Two helices on a strand-rich face: substitutions in a minibinder against a DUF3224 protein

The target is a DUF3224 domain-containing protein from Pseudomonas; DUF stands for "domain of unknown function". The binder is a 63-residue minibinder, two helices joined by a loop. All the structures and binding outcomes below come out of a model, and none has been measured.

Target sequence: MTTNKKKSDARMVGTIIVNTPSSVTFTEVNATLFNSDGNNASGGFLQGGLKAWKRGKKDDAAIFIGFPAAQAGSDMKTFQYPGDFDGPSIRWVFIDKEGKHHSVNTGTITIEFGRFFSFFKGVYSFADTEGQVVRGSFDVRYVE
Starting binder: MILSLDEREERRERNFKILYKGATIALNRLVKKYGGADNLTDETFVKLMDEFFDEVEEIVRSL

Folding the sequences together gives this model.
């Protein structure tokens, strides 16, 4: 009847904010958890600027921030990139409105998250491969 | 109809398991498509993630 349709309203809502090197607020946000190949620990990703992925424009911004995750939620914890992360498939990238990529060299994420995708909240700061700092915050929750 | 608290938790857990499994499968397939984890460049990582979150959105819409 409507069982398959009752889930169609589910989405991630909230914000991902970049304060440095430029001020960007993403209100089109997404998040998910996954298990990396092998027997590695679970991980997760935050995405800002979802519609930018179909971009042909250099003025579309985007951000991807990863974190190590457990199946259960977590109280506020700080993780270090790359030392606390498994595998090279986990990267952090900020693409500014001019299309410049800021790819992580080293960084931190301080994150609290709830069970079953309920919320992801915290701050991050990273140095890109050229030494520029990218810093900001996020507050993203799953609504049904 | 408004679900009870217990029914919402059970649905959230079921949805989490579906999305977690689906996202894991999609990520692993896309990493292979782009030549394996050791071969990802920054450019191919962004393309991979664009496709990945498109698939995540489709899973979410189908929950």
């Amino acid at each position: 009847m409507t069982t398959n349709k009752k889930k169609s309203d589910a989405r991630m809502v909230g914000t991902i904010i970049v304060n440095t090197p430029s001020s960007v607020t993403f209100t089109e946000v997404n998040a998910t958890l996954f298990n990396s190949d092998g027997n590695n620990a679970s991980g997760g990703f935050l995405q800002g600027g979802l519609k930018a992925w179909k971009r042909g424009k250099k003025d579309d911004a985007a951000i991807f921030i990863g974190f190590p995750a457990a199946q259960a939620g977590s109280d506020m914890k700080t993780f270090q990139y790359p030392g606390d992360f498994d595998g090279p498939s986990i990267r952090w990238v900020f693409i500014d409105k001019e299309g410049k990529h800021h790819s992580v060299n080293t960084g931190t994420i301080t994150i609290e998250f709830g069970r079953f995708f309920s919320f992801f909240k915290g701050v991050y700061s990273f140095a890109d491969t050229e030494g520029q700092v990218v810093r900001g915050s996020f507050d993203v929750r799953y609504v049904e | 109809m408004i679900l009870s608290l217990d029914e919402r938790e059970e649905r959230r857990e079921r949805n989490f398991k579906i999305l977690y499994k689906g996202a894991t499968i999609a990520l692993n397939r896309l990493v292979k498509k782009y030549g394996g984890a050791d071969n990802l460049t920054d450019e191919t990582f962004v393309k991979l993630m664009d496709e990945f979150f498109d698939e995540v959105e489709e899973i979410v819409r189908s929950l």

The site is mostly strands. They expose nonpolar and aromatic side chains, among them L33, F34, F45, F64, V93 and I95. Loops add F116 and F117, and charges sit around the site, including R91 and E144. In the modelled starting complex, binder helix 1 runs past F116, F117, F34 and N35, helix 2 covers F45, V93, I95 and T32, and the binder's loop meets P88 and S89.

Each round tests substitutions on the parent, the best design so far. A variant predicted to bind better becomes the new parent; otherwise the parent stays. Try answering each question before reading on.

Round 1. With E13L/V46F, is binding to the target tightened or loosened?
Prediction: Loosened, by a wide margin. In the parent, E13 on helix 1 rests against target F116, and V46 on helix 2 contacts W53, V93 and I95. The model finds no reliable placement for the variant. Phenylalanine is much bulkier than valine and may not fit at 46, though the pair cannot be separated.

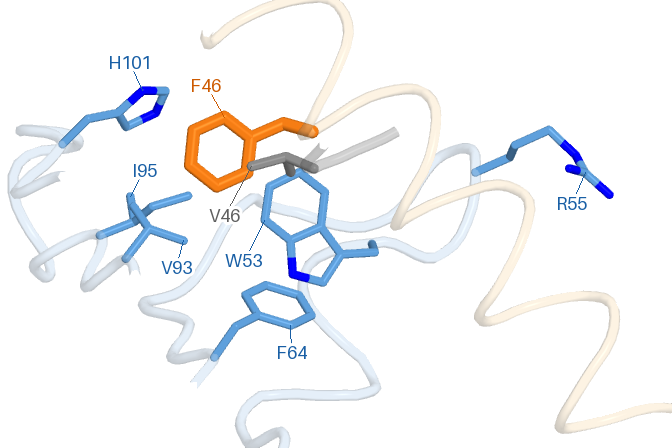
Close-up of V46F, with the old side chain gray, the new one orange, and target residues W53, R55, F64, V93, I95 and H101 blue. The close-ups each come from a single predicted structure, whose polar contacts are dashed; the description keeps to bonds found in a majority of the models.

Round 2. Does A23R/E57M strengthen the binding of the binder to the target?
Prediction: No, binding gets much weaker. A23, on helix 1, sits lightly against target T32, L33 and F34; E57, on helix 2, comes near N30 and L50. The variant has no dependable pose. A long, charged arginine probably suits the nonpolar neighbors of A23 poorly.

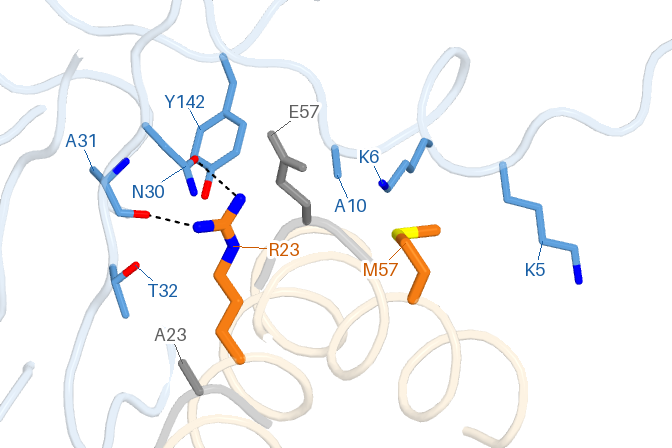
Close-up of A23R and E57M beside target residues K5, K6, A10, N30, A31, T32 and Y142.

Round 3. Would R11H/R12V be considered an affinity-maturing change?
Prediction: No, it erodes affinity severely. Both arginines, near the start of helix 1, form salt bridges with target E144, and R12 also lies against F116 and Y142. The model cannot place the variant with confidence. Valine is uncharged and histidine is often neutral, so the positive charge facing E144 is probably depleted.

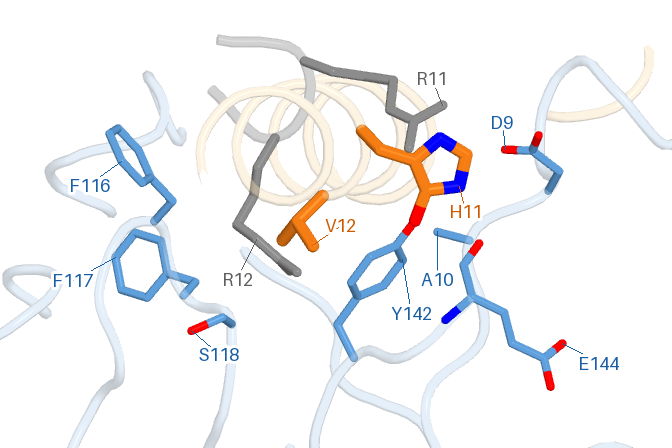
Close-up of R11H and R12V beside target residues D9, A10, F116, F117, S118, Y142 and E144.

Round 4. Briefly: Y20L/D50I and binding?
Prediction: Impairs it, and heavily. Y20 on helix 1 covers target L33, F34 and N35 and hydrogen-bonds to S42, while D50 on helix 2 touches W53. No trustworthy pose emerges for the variant. Leucine has no hydroxyl with which to keep the S42 bond, which may be part of the problem.

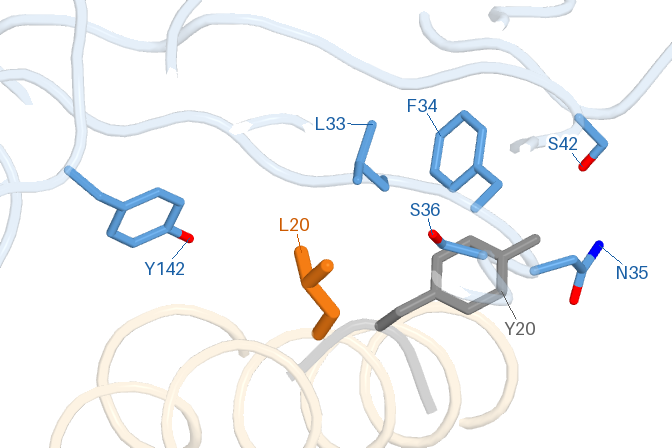
Close-up of Y20L beside target residues L33, F34, N35, S36, S42 and Y142.

Round 5. Is the V46P/E57Q version a better binder than the parent?
Prediction: No, it's a far poorer binder. P46 keeps I95 but gives up target W53 and V93, and Q57 has no steady contact. Binder F45 trades target F45 for F64, and L40 leaves S89. New contacts, F53 with L50 and a backbone hydrogen bond from D42 to H101, do not compensate. Proline tends to disrupt helices, a likely factor here.

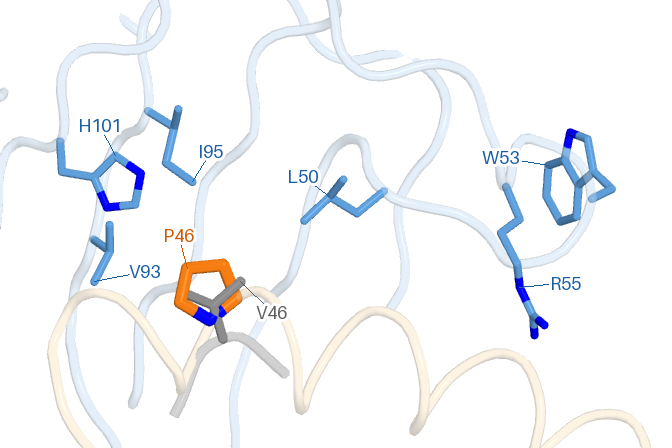
Close-up of V46P beside target residues L50, W53, R55, V93, I95 and H101.

Round 6. With D50M/L63K, does the binder hold the target more tightly or more loosely?
Prediction: Much more loosely, by the look of it. D50 on helix 2 contacts target W53, and L63, at the binder's tail, lies near K7, S8 and Y142 without gripping them. The variant's pose is unreliable. Lysine at 63 would bring a positive charge close to K7, which may repel it; the share owed to D50M is unknown.

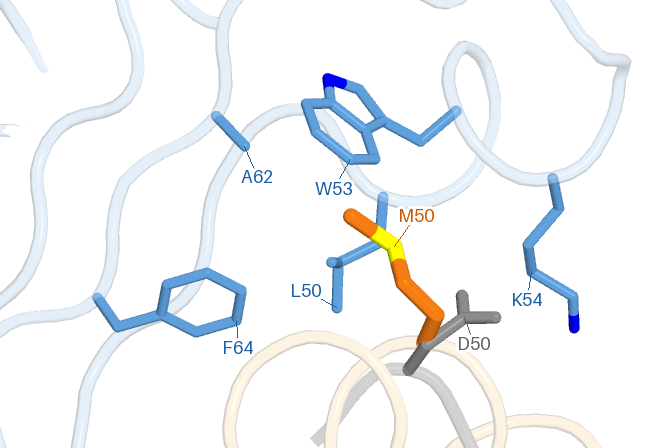
Close-up of D50M beside target residues L50, W53, K54, A62 and F64.

Round 7. Does F45Y/R61N strengthen the binding of the binder to the target?
Prediction: No, binding gets much weaker. Binder F45, on helix 2, lies against target F45, R91 and V93; R61, near that helix's end, only grazes S8. The model loses its confident pose. Tyrosine keeps the ring but adds a polar hydroxyl, perhaps unwelcome in this largely nonpolar contact.

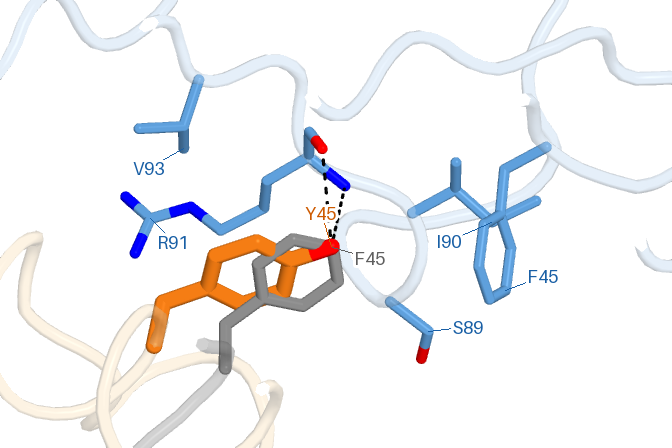
Close-up of F45Y beside target residues F45, S89, I90, R91 and V93.

Round 8. Would L27F/F53Y be considered an affinity-maturing change?
Prediction: No, it erodes affinity, though less drastically than a collapse of the pose would suggest. On helix 1, F27 keeps L27's contact with target F34 and adds F45 and S89. On helix 2, Y53 keeps N30 and Q47 but loses A31, T32 and F45. V56 and V60 also lose T32 and A10, while binder F45 gains F64. The losses on helix 2 may outweigh the gains.

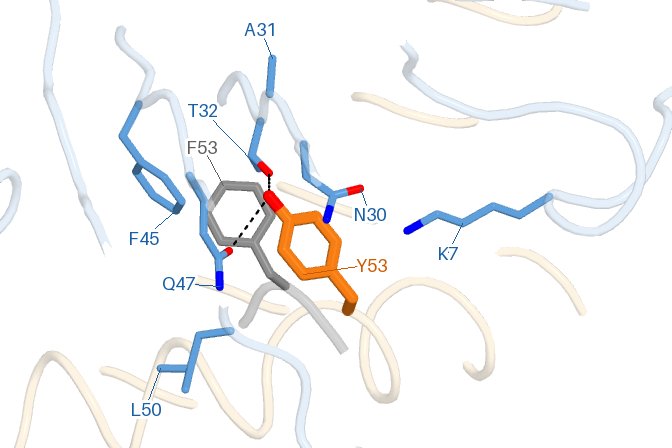
Close-up of F53Y beside target residues K7, N30, A31, T32, F45, Q47 and L50.

Round 9. Briefly: V46N/F53E and binding?
Prediction: Impairs it, and heavily. Both residues are on helix 2: V46 meets target W53, V93 and I95, and F53 meets N30, A31, T32, F45 and Q47. The variant gets no credible pose. Putting a polar and a charged side chain into mostly nonpolar contacts is a plausible cause.

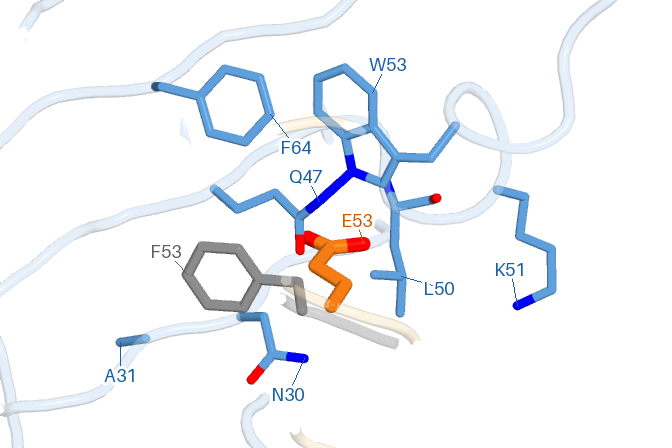
Close-up of F53E, the variant laid onto the parent's pose, beside target residues N30, A31, Q47, L50, K51, W53 and F64.

Round 10. Is the R12A/L27Q version a better binder than the parent?
Prediction: No, it's a far poorer binder. R12 on helix 1 pairs with target E144 and covers F116 and Y142; L27, further along the same helix, packs against F34. The pose is no longer dependable. Alanine has neither the charge nor the length of arginine, so the E144 salt bridge cannot survive at 12.

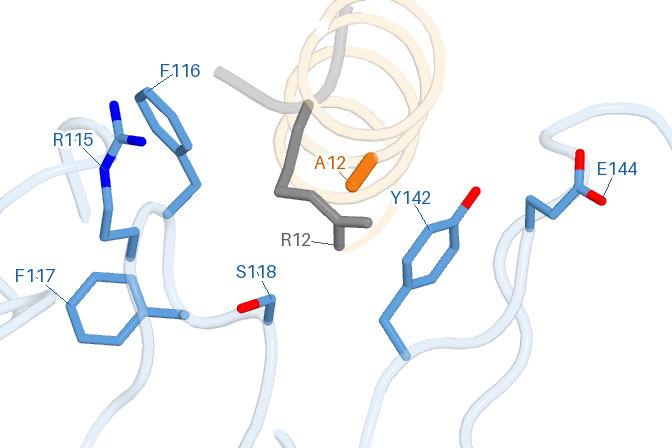
Close-up of R12A beside target residues R115, F116, F117, S118, Y142 and E144.

Round 11. With R14K/D42E, is binding to the target tightened or loosened?
Prediction: Loosened, by a wide margin. R14 on helix 1 has no steady target contact, whereas D42, at the start of helix 2, makes a salt bridge with R91 and a hydrogen bond to S103. The model cannot settle the variant's position. Both substitutions keep their charge; glutamate's extra length might upset the D42 contacts, but the evidence is thin.

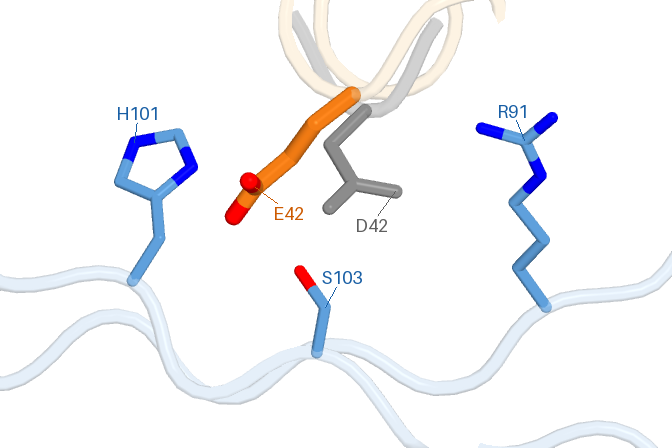
Close-up of D42E, the variant laid onto the parent's pose, beside target residues R91, H101 and S103.

Round 12. Does N15E/L63Q strengthen the binding of the binder to the target?
Prediction: No, binding gets much weaker. N15 on helix 1 comes near target Y142, and L63 in the tail lies near K7, S8 and Y142; neither is a strong contact. The variant has no confident pose, and contacts this slight do not explain so large a drop.

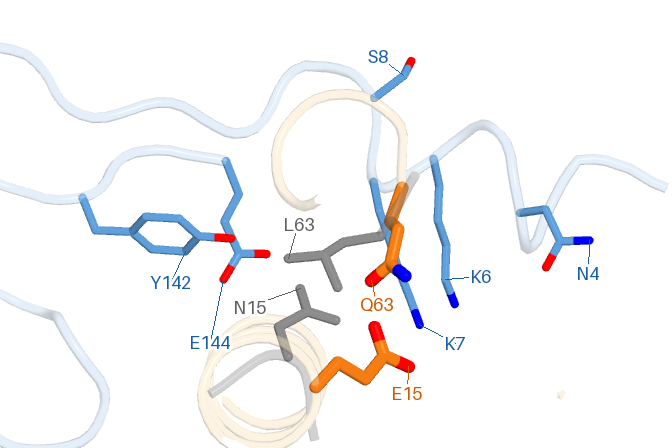
Close-up of N15E and L63Q, the variant laid onto the parent's pose, beside target residues N4, K6, K7, S8, Y142 and E144.

Round 13. Would F16S/D42E be considered an affinity-maturing change?
Prediction: No, it erodes affinity severely. F16 on helix 1 lies on target F116 and F117, and D42 on helix 2 binds R91 and S103. Again the pose cannot be trusted. Serine is small and polar, which makes it an easy suspect, but D42E was also in the failed pair of round 11, so the cause stays open.

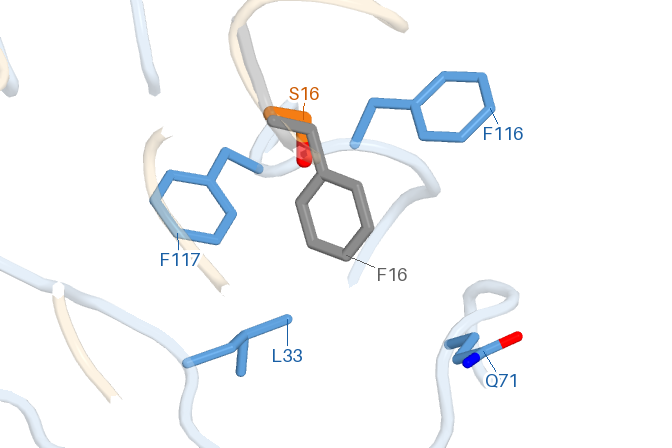
Close-up of F16S, the variant laid onto the parent's pose, beside target residues L33, Q71, F116 and F117.

Round 14. Briefly: R11K/V60I and binding?
Prediction: Improves it. On helix 1, K11 keeps the salt bridge with target E144, though neighboring R12 loses its own. Near the end of helix 2, I60 keeps V60's contact with A10 and adds M12. Binder F45 also gains F64, and L63 gains Y142. Isoleucine's slightly larger nonpolar surface may help, but the two substitutions came together. Both carry forward in the new parent.

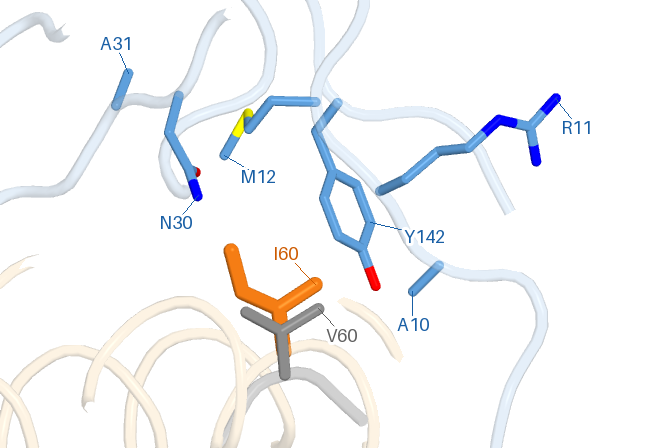
Close-up of V60I beside target residues A10, R11, M12, N30, A31 and Y142.

Round 15. Is the D42V/D50Y version a better binder than the parent?
Prediction: No, it's a far poorer binder. In this parent, D42 hydrogen-bonds to target H101 and S103 and packs against H101, while D50 touches W53. The variant's pose is not reliable. Valine's side chain cannot hydrogen-bond, so the polar contacts at 42 would be lost.

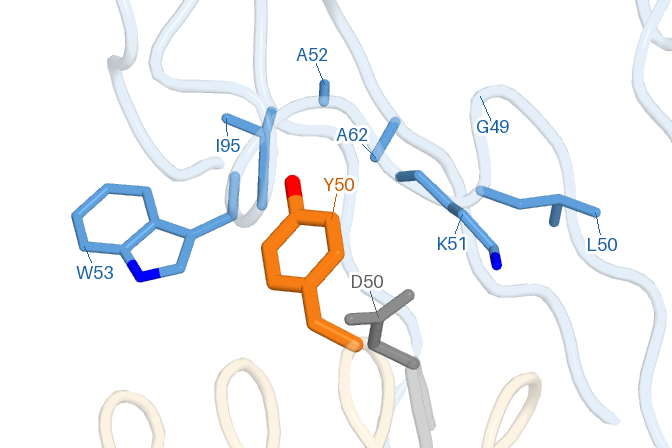
Close-up of D50Y beside target residues G49, L50, K51, A52, W53, A62 and I95.

Round 16. With Y20S/T24Q, is binding to the target tightened or loosened?
Prediction: Loosened, by a wide margin. Both residues are on helix 1. Y20 covers target L33, F34 and N35; T24 packs on N35 and its side chain hydrogen-bonds to that residue's backbone. The model finds no convincing pose. Serine is probably too small to replace tyrosine's broad contact.

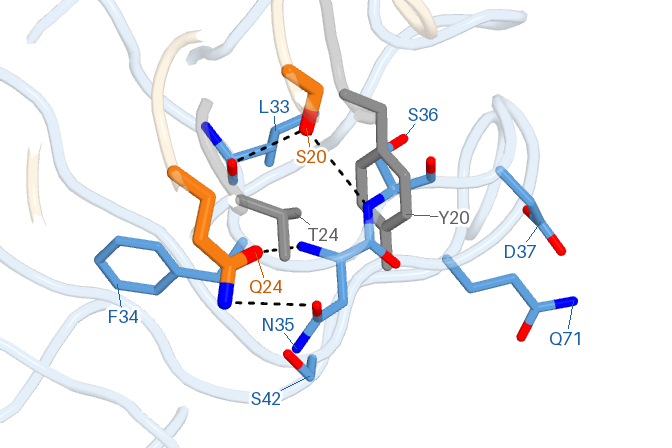
Close-up of Y20S and T24Q beside target residues L33, F34, N35, S36, D37, S42 and Q71.

Round 17. Does F16W/F53L strengthen the binding of the binder to the target?
Prediction: No, binding gets much weaker. F16 on helix 1 meets target F116 and F117; F53 on helix 2 meets N30, A31, T32, F45 and Q47. Confidence in the pose is lost. Leucine is nonpolar but lacks the aromatic ring of F53, a possible reason, with tryptophan's extra bulk at 16 not ruled out.

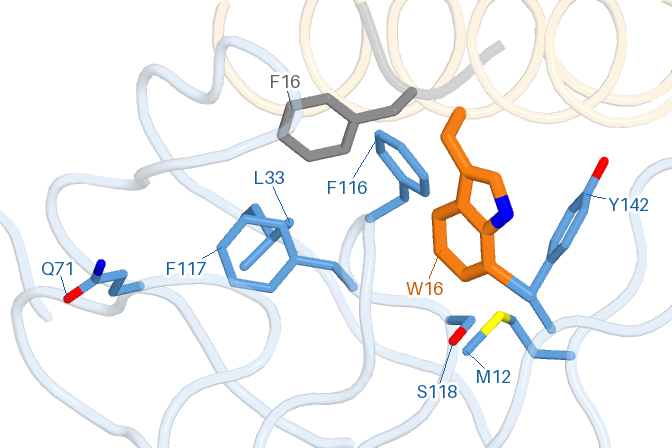
Close-up of F16W beside target residues M12, L33, Q71, F116, F117, S118 and Y142.

Round 18. Would F16S/L27F be considered an affinity-maturing change?
Prediction: Yes, it matures affinity. Both substitutions are on helix 1. S16 still touches target F116 and F117, and F27 keeps F34 while adding F45 and S89. The side chain of N28 gains hydrogen bonds to the backbones of N35 and D37. The larger aromatic surface at 27 may contribute, though neither substitution was tested alone. Both carry forward.

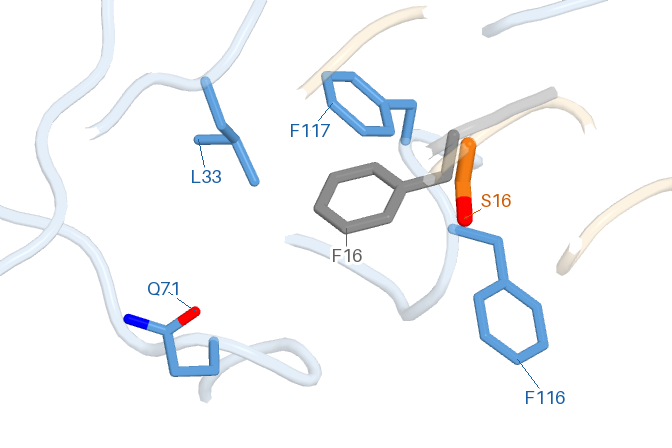
Close-up of F16S beside target residues L33, Q71, F116 and F117.

The last parent is the best design overall. It carries R11K, F16S, L27F and V60I, and is predicted to bind far better than the starting binder.

Final binder: MILSLDEREEKRERNSKILYKGATIAFNRLVKKYGGADNLTDETFVKLMDEFFDEVEEIIRSL

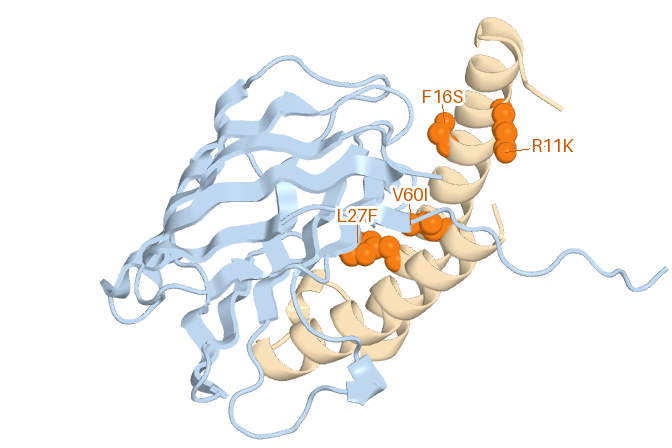
The whole final complex, with the target pale blue, the binder pale orange, and the side chains that differ from the start shown as orange spheres.

What does this target want from a binder? The predictions favor nonpolar side chains along helix 2: F45 against target F45, F64 and V93, V46 against I95, F53 across N30 to T32, F45 and Q47, and I60 over A10 and M12. Position 53 seems to want phenylalanine, since tyrosine, leucine and glutamate all appeared in losing pairs. Position 46 seems to want a modest aliphatic side chain; phenylalanine, proline and asparagine all sat in losing pairs.

On helix 1, the predictions favor an aromatic residue at 27, a tyrosine at 20 and small polar residues at 24 and 28 that can reach the backbone around N35. Position 16 does not need an aromatic ring, as serine sits in the best design.

Charge should match its partner: a positive residue at 11 facing E144, and aspartate at 42 facing R91 and S103. In the final model, D50 and E57 also pair with R55 and K51.

The changes to avoid are polar or charged residues in the nonpolar patches, proline within helix 2, and loss of the charges at 11 and 42. Because every round changed two positions at once, these are leanings rather than rules, and single substitutions would be the way to test them.